# Swapping residues in a nanobody against a Streptomyces I36 protein

The target is a peptidase inhibitor family I36 protein from Streptomyces.

Target sequence: MTSTRNSRIAAMAAGGVLALTAALGSGAGAASAGERAWAGCERGEICVYSGPGGTGTRCDWYPDDPDWLTGAETCTIRVRSIWNNGEAGGFDDVKFYFDTDYRNYYACARNQWRGETGPDAGVKLRSHRWSKTC

Starting nanobody, numbered sequentially like the target: QVQLVESGGGLVQAGGSLRLSCAASGFTFSNYIVHWYRQAPGKEREWVAAINWSSGSTHYADSVKGRFTISRDNAKNTVYLQMNSLKPEDTAVYYCNVIDPDFGKNGEGYWGQGTQVTVSS

A model of the two together, with the target as the first chain:
Amino acid sequence: MTSTRNSRIAAMAAGGVLALTAALGSGAGAASAGERAWAGCERGEICVYSGPGGTGTRCDWYPDDPDWLTGAETCTIRVRSIWNNGEAGGFDDVKFYFDTDYRNYYACARNQWRGETGPDAGVKLRSHRWSKTC
Amino acid sequence: QVQLVESGGGLVQAGGSLRLSCAASGFTFSNYIVHWYRQAPGKEREWVAAINWSSGSTHYADSVKGRFTISRDNAKNTVYLQMNSLKPEDTAVYYCNVIDPDFGKNGEGYWGQGTQVTVSS
């Protein structure tokens, strides 16, 4: 499964939007989705969120991404929380960078780590890559 | 006991300069990334600049490129933000933040309490 950024940006591309179709509108969606921290991060993905604790707008990927701002959908959020839901294995840690093409290293999320970047404003990042180690 | 203390804020006229300091105690900077953030009244906290302590690489928000310079002094365990050509829109509380870039190894990052910068027209 590809990331929400790569397929459906509407915060729940197909599924999320469809889940809101009934009288489920914004109110129904809020009642169900808002309390489910870390929602939508599938196994094997690296996921970043605009809110603390896995809330807000999500971007996610299976592969490396050398430039978050290119492609059919882009990830423009300020990252406040991260979940490395990657499968354990060789390249199962994720390094994040302030610039494209893996330049200006920011931080590394170890396999299965989830947590916050710290600042309430979040961090603007431009690329990430799977790595054997932090 | 970990502590970050920002200093160097104040009132300055547009076009002026200030130098902010973030001094750390109770830990070694050697593996940390140090950030400057700012928050104006009624606005979201905004990232300003970062320095990777070990490599020395720096990175800047577009709004401050060419005007602000982040640097470090290893002997004093201190990070600086030199702010030149200040504008009224730079008025904010400036915060220093450190994060261990190896998430899950050393735990949480740390924040300072902030220092006020006011740029008058």
């Amino acid at each position: 499964m590809t990331s929400t950024r790569n397929s459906r940006i509407a915060a729940m591309a197909a599924g999320g939007v469809l889940a809101l179709t009934a009288a489920l509108g914004s109110g129904a969606g809020a009642a169900s989705a808002g309390e489910r921290a870390w929602a939508g991060c599938e196994r094997g993905e690296i996921c970043v969120y605009s809110g603390p604790g896995g809330t807000g707008t999500r971007c996610d990927w299976y592969p490396d991404d050398p430039d978050w701002l290119t492609g059919a959908e882009t990830c423009t959020i300020r990252v406040r929380s991260i979940w490395n839901n990657g499968e354990a294995g060789g390249f199962d840690d994720v390094k994040f960078y302030f610039d494209t093409d893996y330049r200006n290293y920011y931080a590394c999320a170890r396999n299965q780590w989830r947590g916050e970047t710290g600042p309430d404003a979040g961090v603007k990042l431009r690329s990430h890559r799977w790595s054997k180690t932090c | 006991q970990v502590q970050l203390v920002e200093s160097g804020g104040g009132l300055v006229q547009a076009g002026g300069s200030l130098r902010l300091s973030c001094a750390a105690s109770g830990f070694t900077f050697s593996n940390y990334i140090v950030h400057w953030y700012r928050q104006a009244p009624g606005k979201e906290r905004e990232w300003v600049a970062a320095i990777n302590w070990s490599s020395g690489s720096t990175h800047y928000a577009d709004s401050v490129k060419g005007r602000f310079t982040i640097s470090r002094d290893n002997a004093k365990n201190t990070v600086y933000l030199q702010m030149n050509s200040l504008k009224p829109e730079d008025t904010a509380v400036y915060y220093c933040n450190v994060i261990d870039p190896d998430f899950g190894k050393n735990g949480e990052g740390y924040w300072g309490q902030g220092t006020q910068v006011t740029v008058s027209s």

All the structures and binding effects below are computed predictions, and none has been measured.

## Trial 1: I99V

The binder's I99, in CDR3, rests against the target's Y106, and I99V shortens it by a carbon. Predicted binding is essentially unaffected. Valine has no consistent partner on the target, which suggests that this contact with Y106 is worth little. I99 stays.

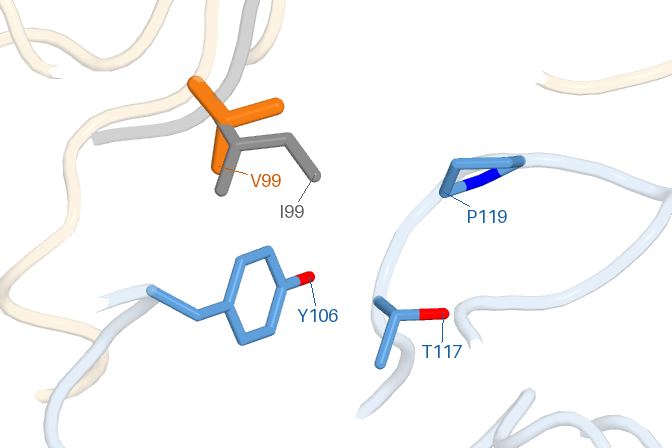
I99V, with the old side chain in gray, the new one in orange, and target residues Y106, T117 and P119 in blue. Here and below, any dashes link polar atoms that lie close in one sampled model; the text counts only contacts that most of the models share.

## Trial 2: F103V

F103V removes a CDR3 ring that lies against target residues Y106, A107, C108, A109 and W113. The backbone of F103 also hydrogen-bonds to that of the target's C108. Computed against the best design so far, the outcome is negative for binding.

The variant has no reliable bound arrangement, so its contacts are unknown. Valine is probably too short to cover the largely nonpolar patch under the ring, and F103 is kept.

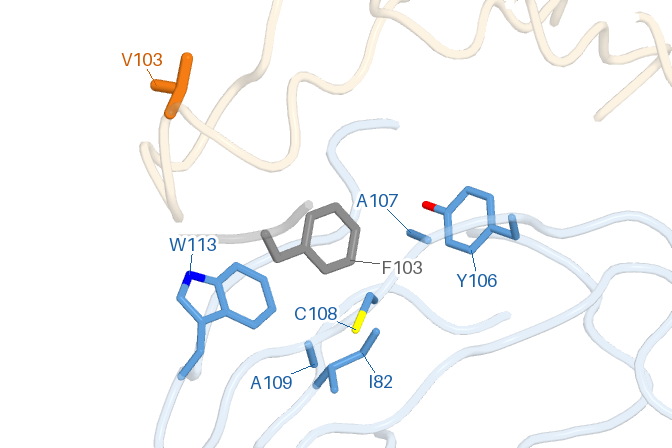
F103V laid onto the earlier design's pose, with target residues I82, Y106, A107, C108, A109 and W113.

## Trial 3: H59I

H59I replaces a polar CDR2 histidine that touches the target's F98. The model returns improved binding, and the swap is carried forward.

Isoleucine still meets F98, and a hydrocarbon side chain plausibly suits that nonpolar ring better. Elsewhere, the binder's F103 gains a backbone hydrogen bond with the target's R110, while the binder's H35 leaves the target's Y106, so part of the benefit may come from a shift in the overall fit.

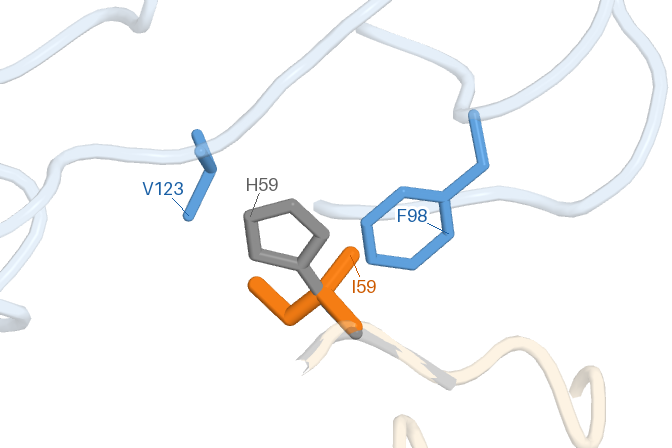
H59I beside target residues F98 and V123, with the old binder laid onto the new pose.

## Trial 4: A50L

A50L enlarges a CDR2 residue that touches the target's F98 in the starting design but has no steady partner once I59 is present. Predicted binding is greatly enhanced, and L50 joins I59.

Leucine only grazes target residues F98 and V123, and the binder's framework W47 gains a hydrogen bond from its backbone to the target's D120. Leucine may fill nonpolar space that alanine leaves open, although such light contacts do not fully explain so large a gain.

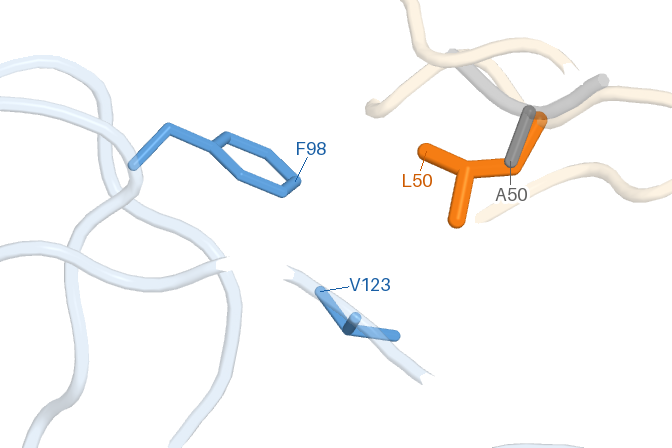
A50L with target residues F98 and V123.

## Trial 5: I33W

In CDR1, I33 leans on the target's Y106, and I33W puts a bulky indole in its place. Compared with the best design so far, the computed outcome is strongly negative for binding. No dependable complex emerges. The likely trouble is that tryptophan needs more room than there is beside Y106, and I33 remains.

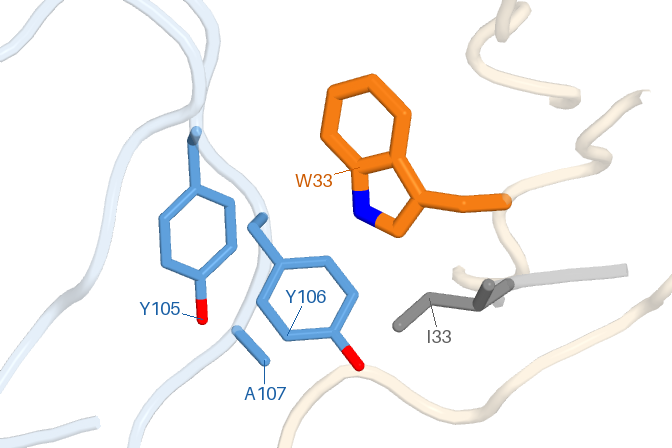
I33W with target residues Y105, Y106 and A107.

## Trial 6: P101L

P101L changes a CDR3 proline that touches the target's A107 and shares a backbone hydrogen bond with its C108. The model reports impaired binding, so the swap is dropped.

Leucine keeps those interactions and reaches the target's Y105, while the binder's F103 picks up the target's A109. However, the binder's W47 loses target residues D120 and A121, and its S55 loses the target's N104. Fitting a larger side chain here may pull other parts of the interface away.

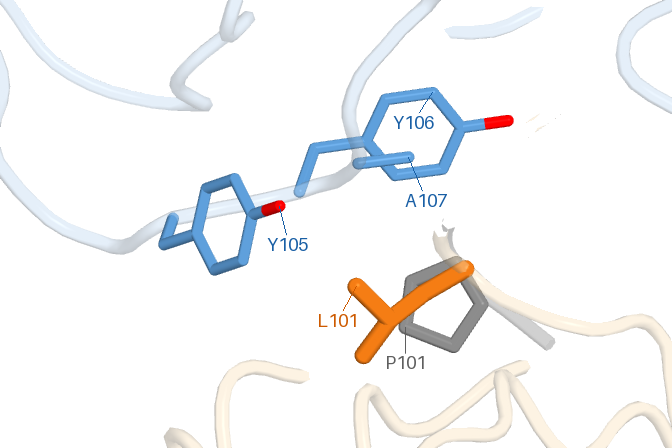
P101L with target residues Y105, Y106 and A107.

## Trial 7: N52H

N52, in CDR2, hydrogen-bonds to the target backbone at Y105 and Y106. N52H exchanges its amide for an imidazole. Modelled binding is about the same, and N52 stays.

Histidine preserves the hydrogen bonds and adds contact with the target's F98 and Y106. The binder's W47 trades target residues D120 and A121 for G118, and its L50 reaches the target's P119. These gains and losses appear to cancel.

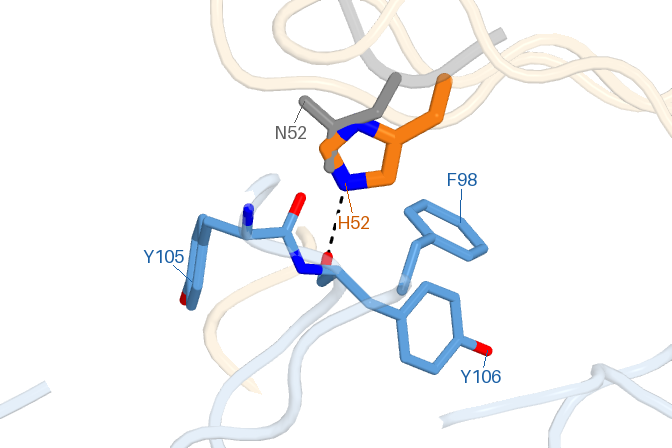
N52H with target residues F98, Y105 and Y106.

## Trial 8: S55T

S55T adds a methyl group to a CDR2 serine that sits against the target's N104. The computed result is negative for binding relative to the best design so far. Threonine only brushes N104 and the neighboring Y105, so its branch may keep the loop from settling close to the target. Serine is retained.

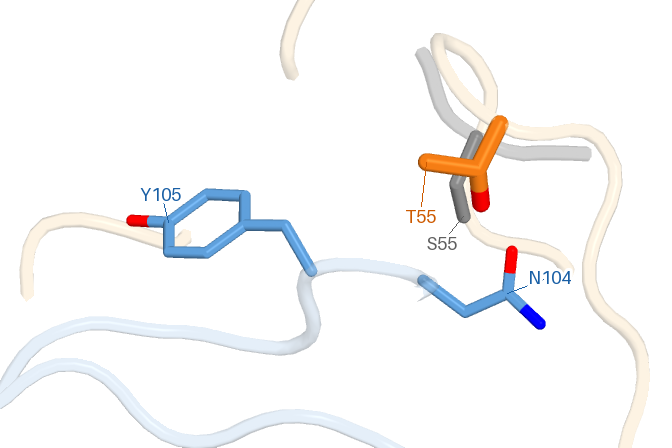
S55T with target residues N104 and Y105.

## Trial 9: D102W

D102, in CDR3, forms a salt bridge with the target's R110 and touches its C134. D102W makes this small acidic residue large and neutral. The model gives severely impaired binding, and D102 is kept.

The variant cannot be placed on the target with confidence. Losing the charge pair is a likely cause, but this swap cannot separate that from the added bulk.

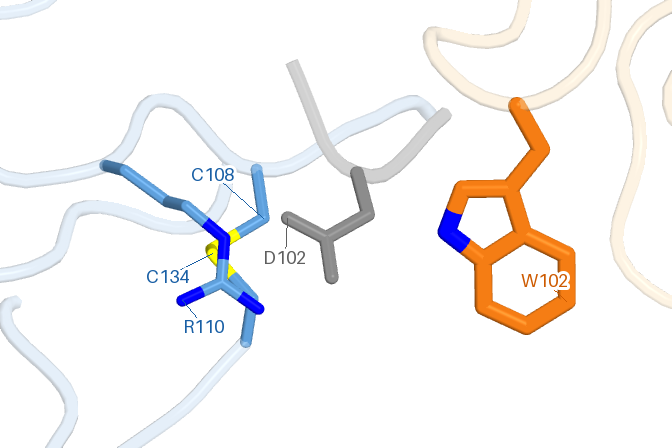
D102W laid onto the earlier design's pose, with target residues C108, R110 and C134.

## Trial 10: P101A

P101A trims the CDR3 proline, which touches the target's A107 and bonds to the backbone of its C108. Predicted binding is enhanced, and A101 is carried forward with L50 and I59.

Alanine keeps the hydrogen bond but gives up A107, and the binder's S55 parts from the target's N104. The contacts alone do not explain the gain. Perhaps removing the rigid ring lets the loop's backbone align more comfortably with the target strand.

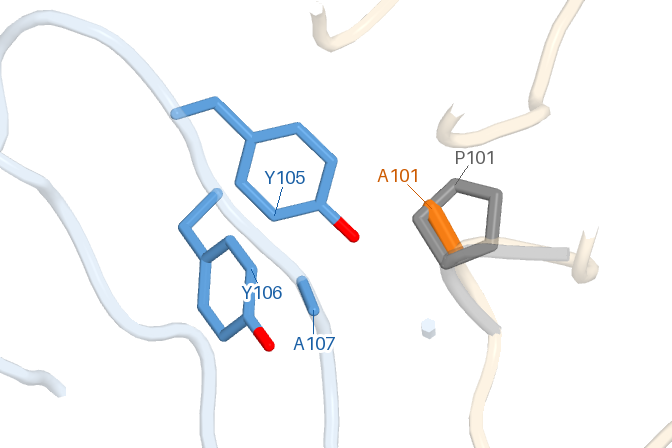
P101A with target residues Y105, Y106 and A107.

## Trial 11: I59V

The binder's I59 now touches the target's F98 and V123, and I59V shortens it. Computed against the best design so far, the outcome is flat for binding. Valine holds on to F98 but no longer reaches V123, suggesting that nonpolar contact with F98 is what matters here. I59 stays.

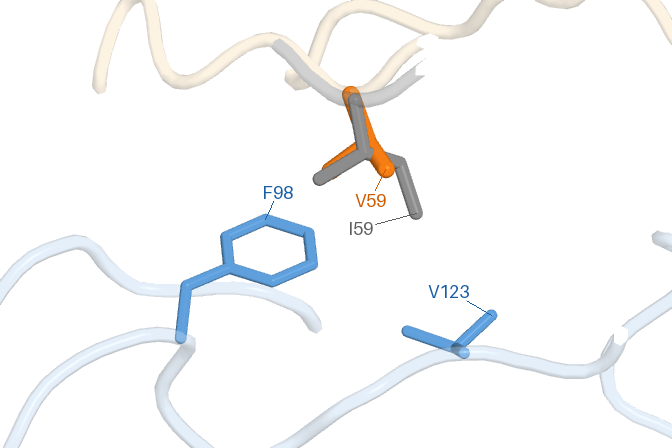
I59V with target residues F98 and V123.

## Trial 12: L50M

L50M replaces the binder's leucine next to the target's F98 with a longer, unbranched side chain. The model output is impaired binding, so L50 remains.

Methionine contacts the target's Y106 instead of F98, and the binder's W47 loses its hydrogen bond to the target's D120. That bond is also missing with alanine at position 50, so leucine's shape may help seat the neighboring framework.

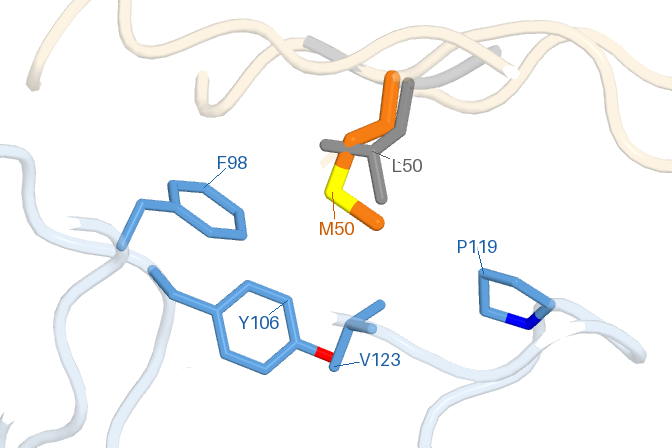
L50M with target residues F98, Y106, P119 and V123.

## Trial 13: A101R

The binder's A101 meets the target only through its backbone hydrogen bond with C108. A101R gives it a long, positive side chain. Predicted binding is sharply diminished, and alanine is kept.

Arginine retains the bond and touches the target's Y105 and A107. Meanwhile, binder residues W47 and S55 lose their hydrogen bonds to target residues D120 and Y105, and the binder's I59 leaves the target's V123. As with leucine, bulk here seems to buy local contact at the expense of the wider fit. Positive charge near the target's R110 might add to the cost.

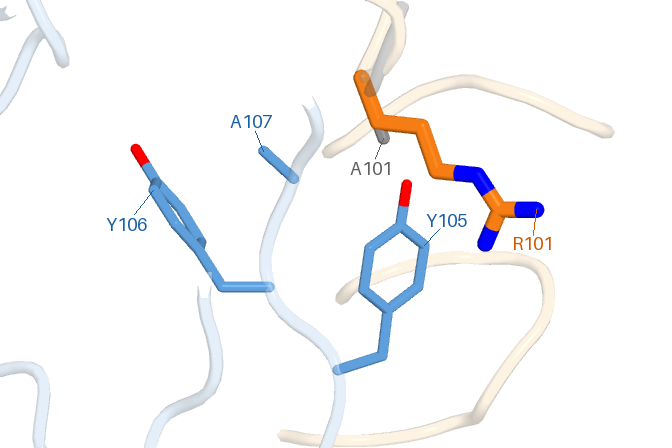
A101R with target residues Y105, Y106 and A107.

## Trial 14: I33V

I33V takes a carbon off the CDR1 residue beside the target's Y106. Computed binding is level with the best design so far, which keeps I33.

Valine still reaches Y106, so a modest aliphatic side chain appears sufficient. Elsewhere, the binder's S55 gains contact with the target's Y105. Around the target's R110, the binder's D102 loses some packing and its K105 brings a like charge close, with no evident net effect.

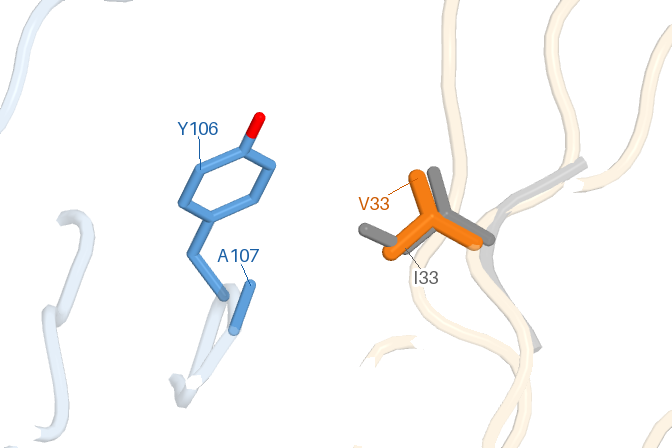
I33V with target residues Y106 and A107.

## Trial 15: S57G

S57G removes the side chain of a CDR2 serine that lies against the target's F98. The model shows improved binding, and the swap is adopted.

Glycine makes only faint contact with F98, but the binder's N52 and S55 both gain contact with the target's Y105. Extra backbone freedom may let CDR2 settle against that tyrosine, and taking a hydroxyl away from a nonpolar ring could also help.

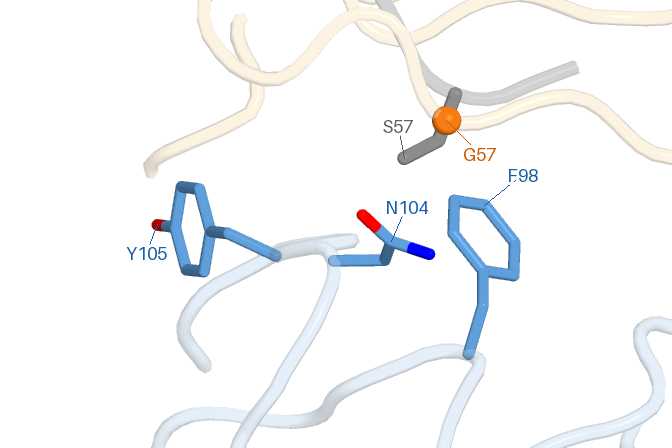
S57G with target residues F98, N104 and Y105.

## The best design and what the target wants

The best design overall carries A50L, S57G, H59I and P101A. It is predicted to bind far better than the starting nanobody, and its interface is modelled with confidence.

Final sequence: QVQLVESGGGLVQAGGSLRLSCAASGFTFSNYIVHWYRQAPGKEREWVALINWSSGGTIYADSVKGRFTISRDNAKNTVYLQMNSLKPEDTAVYYCNVIDADFGKNGEGYWGQGTQVTVSS

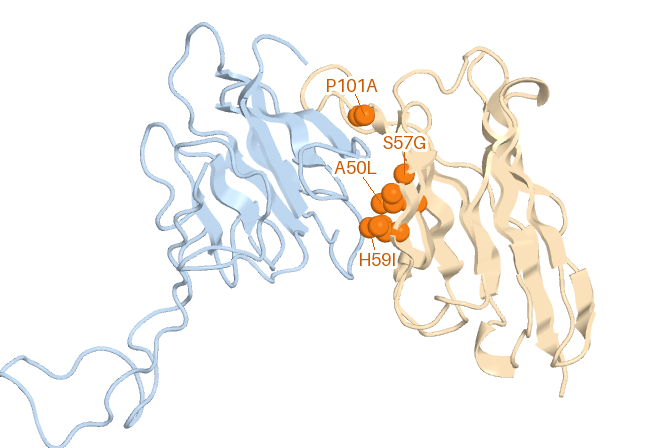
The whole final complex, with the target in pale blue, the binder in pale orange and the side chains that differ from the start as orange spheres.

The predictions favor a CDR3 whose backbone pairs with the target's around C108. That loop does best with a small alanine at 101, an aspartate at 102 facing the target's R110, and a phenylalanine at 103 covering the patch around the target's Y106 and W113.

Around the target's F98, they favor branched nonpolar side chains on the binder: leucine at 50, and isoleucine or valine at 59. Either isoleucine or valine also serves at binder position 33, against the target's Y106. Along the target's N104 to Y106, CDR2 fares best with a hydrogen-bonding asparagine or histidine at 52, serine at 55 and glycine nearby at 57.

On the binder, the predictions argue against bulk at 33 or 101, threonine at 55, methionine at 50, shrinking F103, and trading the charge of D102 for a large aromatic. Be wary of a larger side chain that adds local contacts while loosening others, such as the framework hydrogen bond from W47 to the target's D120.